The surface this nanobody covers is a helical face of the flagellar protein FliT from Desulfovibrionaceae, where leucines lie among acidic and basic side chains.

Target sequence: MDARRKTLNEVLEMGRRELKHLLAGDVMEAEELARERCDKAQQVLSGLDKESVQALEGELRAFDSLQRDLTAEASLLKDRVRDELTNLRKQSKRLAGYKVGAGFTKSGFNRSRFVSRTG

Starting nanobody: QVKLEESGGGLVQAGGSLRLSCAASERSLSNFPMAWFRQAPGAEREFVAVISGDGGSTYYADSVKGRFTISRDNAKVTVYLQMNNLKREDTAVYFCAVGPRYFGDFGPEYAYYWGQGTQVTVSS

Computed backbone of the complex, before any changes:
């Protein structure tokens, strides 16, 4: 019981550190912590009996709350990274067109942009 | 990295008022609930008030309901605690905390990050 409580509190602390990394955009650090935390969480959560669940209710509810926030923040970070990659692909495509020999001087200037759009 | 800074504490006479502020260093914390806890000498840290990330929901401990008001600034990651009609039993170190978006009871074990605390002393 006390060993499981100690381990669960360690998992919670790892999760709070993971959250800090997710909020800062530290993808690699967050992923490493998530892997270690998941392994440790699986160890403490596997084989819980009814008495252990009741005794650890507070910690388990805190774990659930933290896990939901970690999942949400990881999803937001993943979306930001996807958007950045999409933008880089667009820039690479423009530069590739720019590097085409005859088209090197065609970069960037689009005179059709002077067609006004009423809003 | 994540840093919470409380301010506005001090000495005040019973019946008086104080306004506490807590500023978070990370903009991305703006959508997380923020709470005030307090700890009197020799006592455990106790919940005072919490406000949701969007500011739409607030909850208060029974001992402060009607006297304290928690609020937040939509343009800043800053939470306030307006404390009116202060009593001697309100004397404590007041701590700001960031907590989960999904919670029922907000005990101190749920908090993700804590501030350093600011002293409030209520004299007779």
């Amino acid at each position: 019981m006390d060993a499981r409580r100690k381990t669960l509190n360690e998992v919670l602390e790892m999760g709070r550190r993971e959250l800090k990394h997710l909020l800062a955009g530290d993808v690699m650090e967050a992923e490493e912590l998530a892997r270690e935390r998941c392994d440790k969480a699986q160890q403490v959560l596997s084989g819980l009996d009814k008495e252990s669940v009741q005794a650890l209710e507070g910690e388990l509810r805190a774990f659930d709350s933290l896990q939901r926030d970690l999942t949400a923040e990881a999803s937001l970070l993943k979306d930001r990274v996807r958007d950045e990659l999409t933008n880089l692909r667009k820039q690479s495509k423009r530069l590739a067109g720019y590097k085409v020999g005859a088209g090197f001087t065609k970069s960037g200037f689009n005179r059709s942009r002077f067609v006004s759009r009423t809003g | 990295q994540v840093k919470l800074e409380e301010s506005g504490g001090g000495l005040v006479q019973a019946g008086g008022s104080l306004r506490l502020s807590c500023a978070a260093s990370e903009r991305s914390l703006s959508n997380f609930p923020m709470a005030w806890f307090r700890q009197a000498p020799g006592a455990e840290r106790e919940f005072v008030a919490v406000i949701s990330g969007d500011g739409g929901s607030t909850y208060y401990a029974d001992s402060v309901k009607g006297r304290f008001t928690i609020s937040r600034d939509n343009a800043k990651v800053t939470v306030y605690l307006q404390m009116n009609n202060l009593k001697r039993e309100d004397t404590a170190v007041y701590f700001c905390a960031v907590g989960p978006r999904y919670f029922g009871d907000f005990g101190p074990e749920y908090a993700y990050y804590w501030g350093q605390g600011t002293q409030v002393t209520v004299s007779s």

Numbering runs sequentially along each chain and follows no antibody scheme. Every structure and every effect on binding here is a computed prediction, not a measurement. Each mutant of the binder is compared with the working design, the best one so far.

Q: Does mutating R to E at position 101 and Y to F at position 110, both in CDR3, improve binding?

A: No, a regression is predicted. R101 forms salt bridges with target D69 and E73, whereas E101 holds no lasting contact. F110 keeps the tyrosine's contacts with target R61 and A62, so charge reversal beside two acids is the likelier cause. Both mutations are dropped.

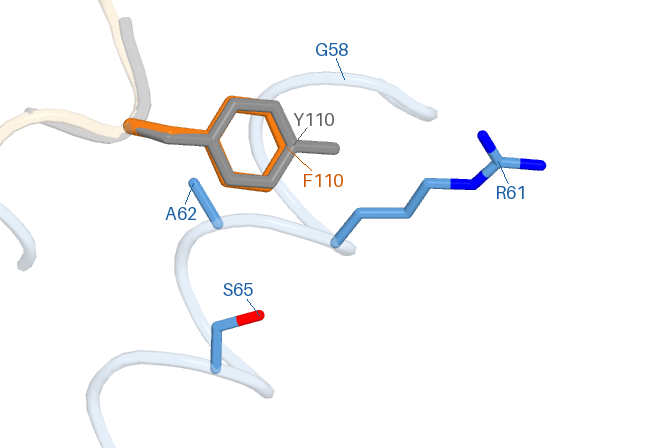
Y to F at position 110, with the old side chain gray, the new one orange, and target G58, R61, A62 and S65 blue. These views use one predicted model apiece and draw its polar contacts as dashes; only those that persist from model to model count as bonds in the text.

Q: What does E to I at position 109, in CDR3, do to target engagement?

A: Probably much weaker engagement, so it is set aside. E109 only grazes target R16 and A62, yet the mutant cannot be placed reliably on FliT. Such faint contacts do not explain the loss.

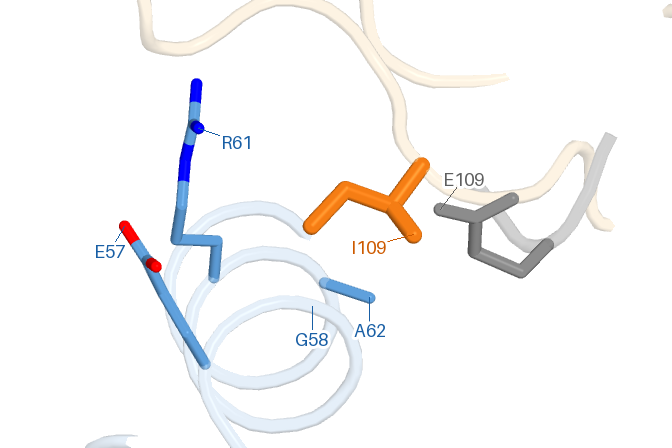
E to I at position 109, overlaid on the earlier pose, with target E57, G58, R61 and A62.

Q: Are Y to K at position 110 and Y to N at position 113 a gain-of-affinity pair?

A: No, predicted affinity falls sharply. In CDR3, Y110 rests on target R61 and A62, while Y113 touches target L19 and hydrogen-bonds to the backbone of R16 and K20. The mutant has no dependable pose, perhaps because two broad rings are lost together.

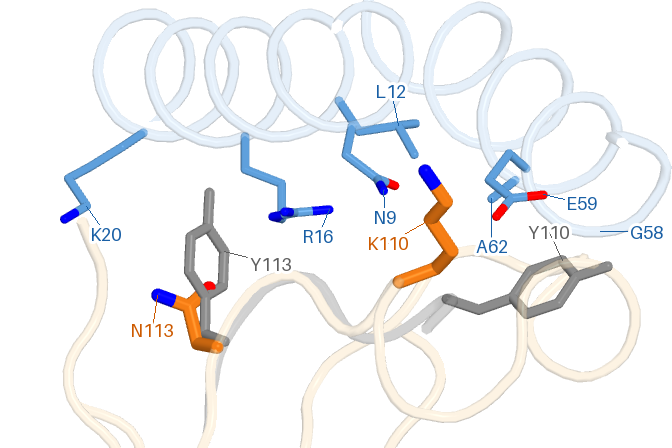
Y to K at position 110 and Y to N at position 113, overlaid on the earlier pose, with target R16, K20 and A62.

Q: Does the CDR3 mutant with P to K at position 100 and Y to L at position 112 bind better?

A: No, it is predicted to be far worse, with no clear placement. P100 sits against target S65, and Y112 contacts target R16, L19, L66 and D69, hydrogen-bonding to the last. Leucine cannot make that bond and lysine lacks proline's rigidity, so either could be responsible.

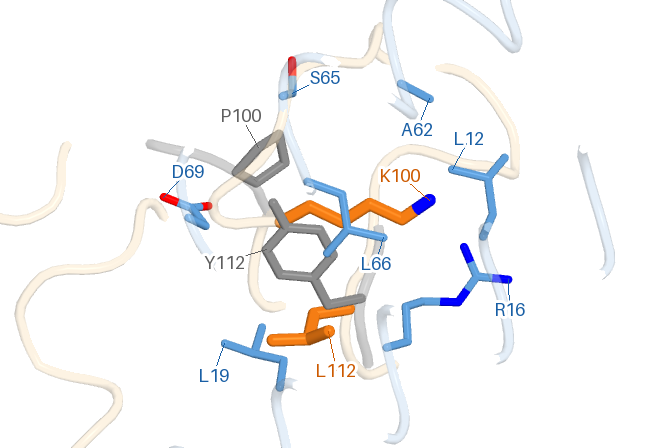
P to K at position 100 and Y to L at position 112, overlaid on the earlier pose, with target R16, L19, S65, L66 and D69.

Q: What follows for engagement from A to F at position 111, in CDR3?

A: Probably stronger engagement, and F111 joins the working design. Both side chains merely brush target R16, but their neighbours gain contacts: binder E109 makes a backbone hydrogen bond to R16 and meets target A62, and binder Y113 settles against R16. The benefit may therefore come indirectly, through how the loop sits.

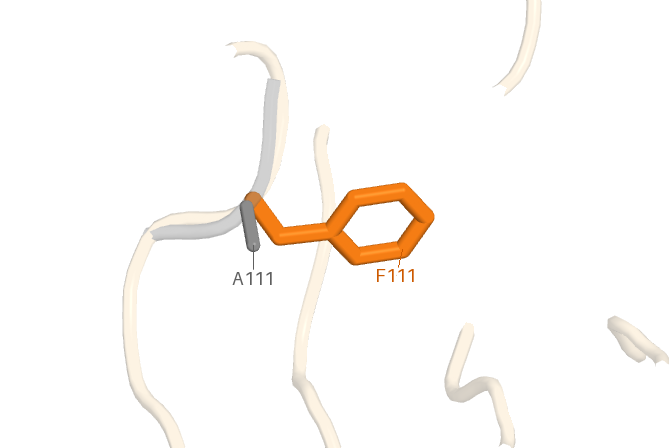
A to F at position 111, with the old binder overlaid on the new pose.

Q: Is affinity gained with N to R at position 31, in CDR1, plus Y to F at position 110?

A: Yes, predicted affinity improves, and both are kept. N31 has no stable contact, whereas R31 forms a salt bridge with target E73 and lies against L76, despite the target's like-charged R80 nearby. F110 retains contact with target R61, A62 and S65. The pose shifts, and binder E109 leaves target G58 and A62. The new bridge is a plausible cause, though this pair does not isolate it.

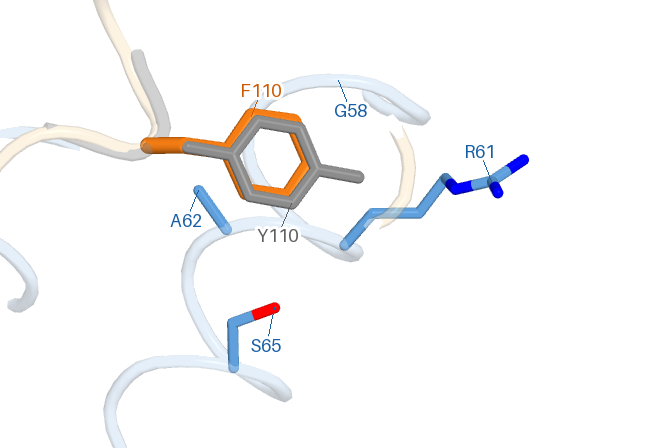
Y to F at position 110, with target G58, R61, A62 and S65.

Q: Does Y to V at position 112 represent an improvement in binding?

A: No, a large regression is predicted, and the binding geometry becomes uncertain. Valine is probably too short to span target R16, L19, L66 and D69 as tyrosine does, and it has no hydroxyl for D69. This fits the earlier mutant carrying leucine here.

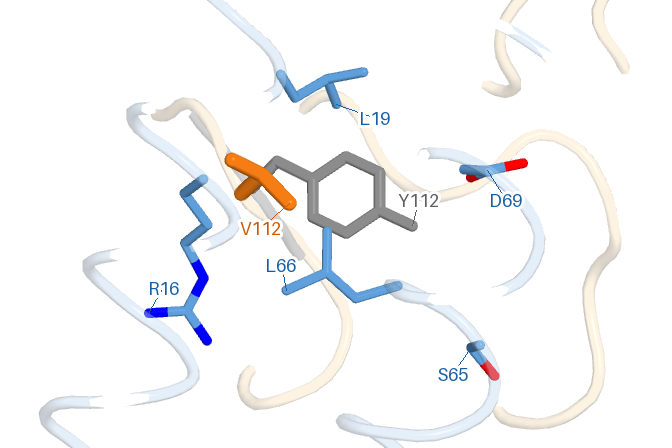
Y to V at position 112, overlaid on the earlier pose, with target R16, L19, L66 and D69.

Q: How does F to R at position 32, in CDR1, affect engagement?

A: It probably weakens it greatly. F32 lies across target L19, L23, D69 and E73. Arginine might seem suited to the two acids, but the mutant finds no convincing pose, suggesting that charge cannot replace the ring's fit.

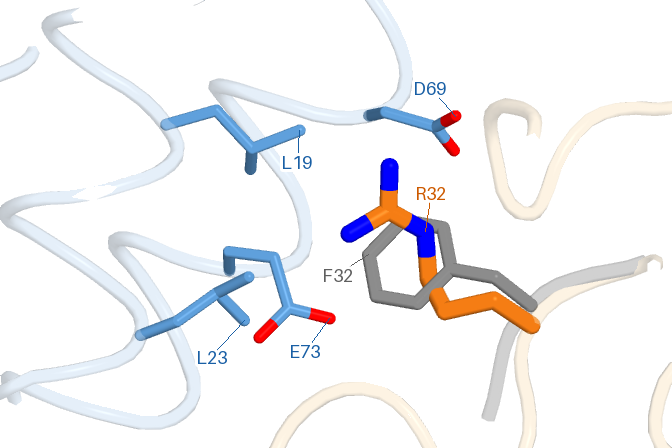
F to R at position 32, overlaid on the earlier pose, with target L19, L23, D69 and E73.

Q: Is P to L at position 100 a gain-of-affinity mutation?

A: No, computed affinity drops steeply. Proline's only steady partner is target S65, yet leucine leaves the binder without a reliable placement. Proline restricts the backbone, so its value may lie in shaping CDR3.

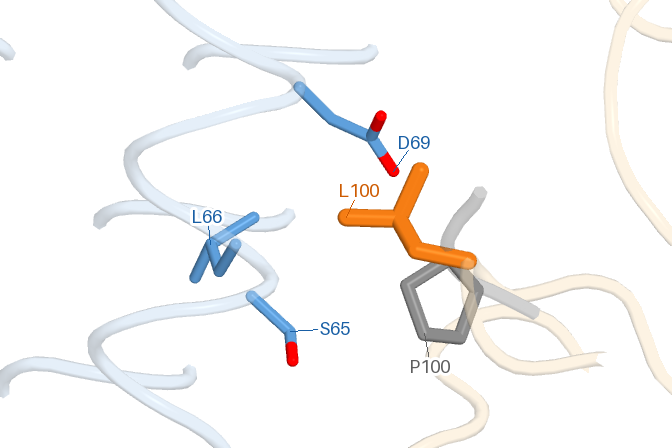
P to L at position 100, overlaid on the earlier pose, with target S65, L66 and D69.

Q: Does S to T at position 28, in CDR1, improve binding?

A: No, predicted binding is about the same. Threonine's extra methyl group turns a glancing touch on target L23 into packing, and binder E109 regains target A62. These additions apparently matter little, and S28 stays.

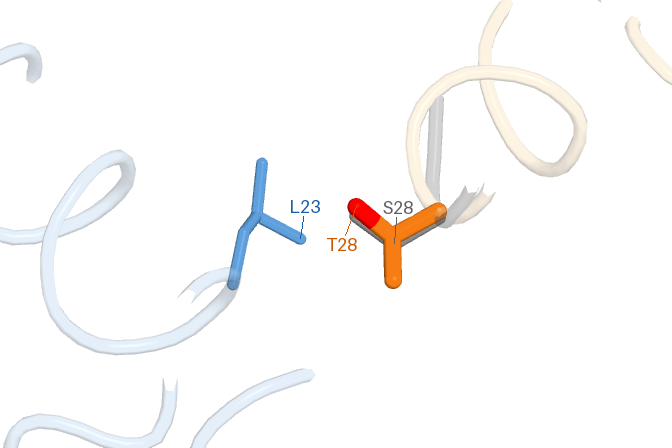
S to T at position 28, with target L23.

Q: What happens to engagement with P to L at position 100 and Y to F at position 113?

A: It is probably far weaker, and no trustworthy pose emerges. Y113 lies against target R16 and L19, and phenylalanine lacks its hydroxyl for bonding to the target backbone. However, replacing the proline beside target S65 with leucine is already very damaging alone, so the hydroxyl's worth remains unknown.

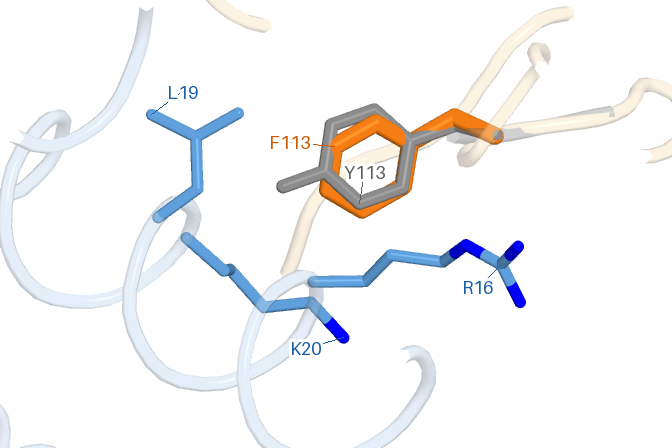
Y to F at position 113, overlaid on the earlier pose, with target R16, L19 and K20.

Q: Is E to I at position 109 a gain-of-affinity mutation in the present working design?

A: Yes, modelled affinity improves, and I109 is carried forward. It keeps the glutamate's backbone hydrogen bond to target R16 and adds packing against target L12, E59 and A62. The same mutation is strongly disfavoured in the starting design. The intervening changes at positions 31, 110 and 111 may position the loop so that a hydrophobic side chain fits here.

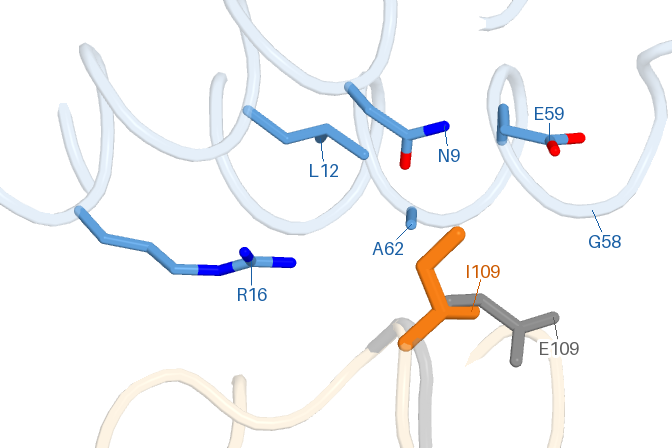
E to I at position 109, with target L12, R16, E59 and A62.

Q: Does reverting F to Y at position 110 improve binding?

A: No, binding is expected to be neither better nor worse, and F110 remains. Both rings cover target R61, A62 and S65, so the hydroxyl seems dispensable. This also points to R31 as the source of the earlier paired gain.

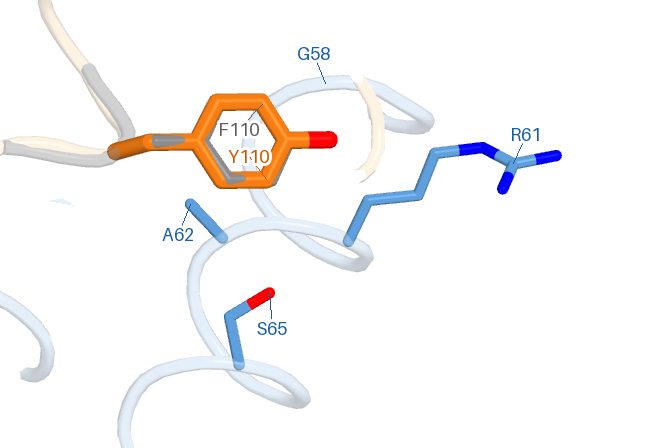
F to Y at position 110, with target G58, R61, A62 and S65.

Q: What is the consequence for engagement of G to T at position 104, in CDR3?

A: Probably little or no change. Glycine skims target R61 and S65, while threonine leans on R61. The site appears to have room for a small side chain without rewarding it, and G104 is retained.

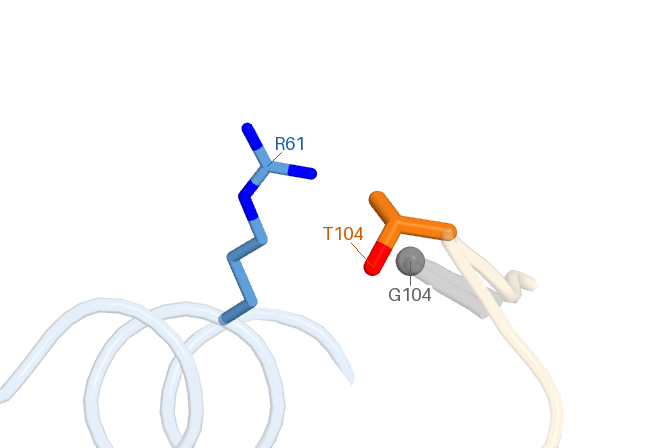
G to T at position 104, with target R61.

Q: Does R to L at position 31 bring a gain in affinity?

A: No, predicted affinity is greatly reduced, and the pose is unresolved. Arginine pairs with target E73 while touching L76. Leucine could offer hydrophobic contact but no salt bridge. Since earlier designs dock with asparagine here, the lost bridge may not be the whole story, and this position may also prefer a polar residue.

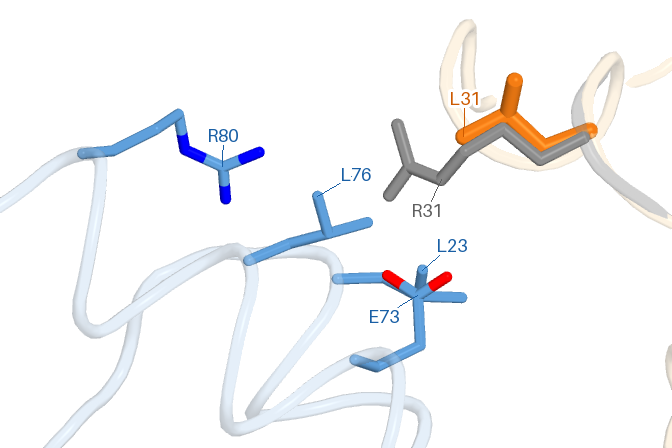
R to L at position 31, overlaid on the earlier pose, with target L23, E73, L76 and R80.

Q: Does combining F to N at position 32 with F to E at position 111 improve binding?

A: No, a severe regression is predicted, with no settled pose. Asparagine removes the ring covering target L19, L23, D69 and E73, and glutamate replaces a ring that scarcely reaches target R16 but may support the loop. Their separate costs cannot be told apart.

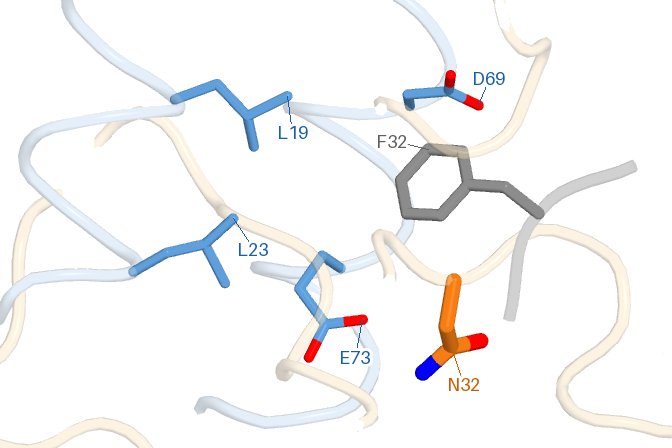
F to N at position 32, with target L19, L23, D69 and E73.

Q: How does engagement respond to F to Y at position 32 together with Y to D at position 102, in CDR3?

A: It probably stays about level, and neither is adopted. Y32 keeps target D69 and E73 and hydrogen-bonds to E73, but loses L19 and L23. D102 trades packing on target R68 for a salt bridge and still hydrogen-bonds to target S65. Elsewhere, binder D105 pairs with target R61 and binder R101 packs against D69, while F110 loses S65. The gains and losses may cancel.

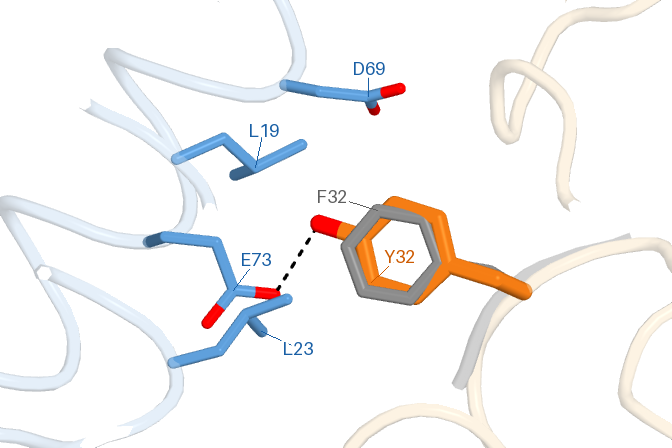
F to Y at position 32, with target L19, L23, D69 and E73.

Q: Is F to W at position 32 a gain-of-affinity mutation?

A: No, expected affinity is much lower, and the mutant cannot be docked with confidence. Tryptophan is also aromatic, but its double ring may be too bulky for the space phenylalanine fills among target L19, L23, D69 and E73.

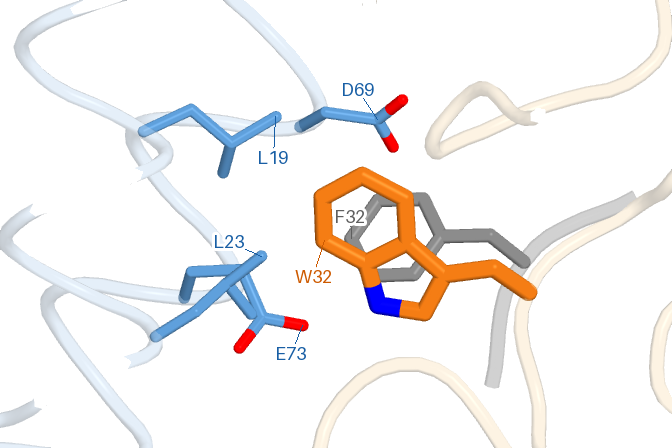
F to W at position 32, overlaid on the earlier pose, with target L19, L23, D69 and E73.

The best design overall carries N to R at position 31, E to I at position 109, Y to F at position 110 and A to F at position 111. It is predicted to bind far better than the starting nanobody, with a confidently modelled interface.

Final sequence: QVKLEESGGGLVQAGGSLRLSCAASERSLSRFPMAWFRQAPGAEREFVAVISGDGGSTYYADSVKGRFTISRDNAKVTVYLQMNNLKREDTAVYFCAVGPRYFGDFGPIFFYYWGQGTQVTVSS

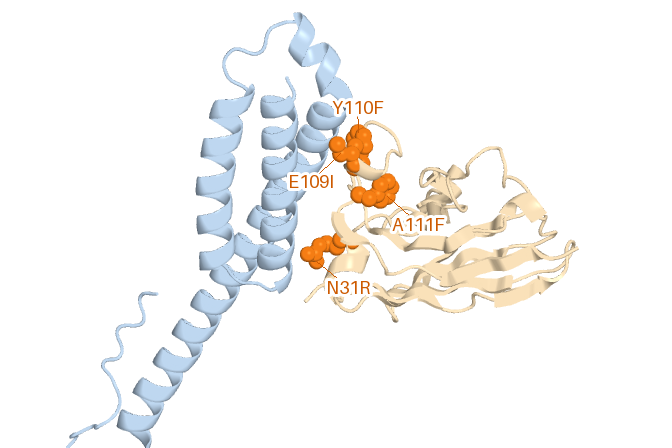
The final complex, with the target pale blue, the binder pale orange and the side chains that differ from the start as orange spheres.

For this face of FliT, the predictions favour a binder that meets the acidic D69 and E73 with arginines at positions 31 and 101, and covers the neighbouring leucines with aromatic rings at 32, 112 and 113. Tyrosine suits position 112, where it both packs and hydrogen-bonds. Position 32 prefers a ring of phenylalanine's size, with tyrosine tolerated alongside D102. The cases for R101 and Y113 rest on contacts and paired mutations only.

Elsewhere in CDR3, the predictions favour proline at 100, either phenylalanine or tyrosine at 110, and phenylalanine at 111. Isoleucine at 109 helps once the other retained mutations are present, but harms the starting design. The predictions argue against an acid at 101, leucine at 31 or 100, a small aliphatic side chain at 112, and arginine or tryptophan at 32. Small added contacts at 28 and 104 bring no clear predicted benefit.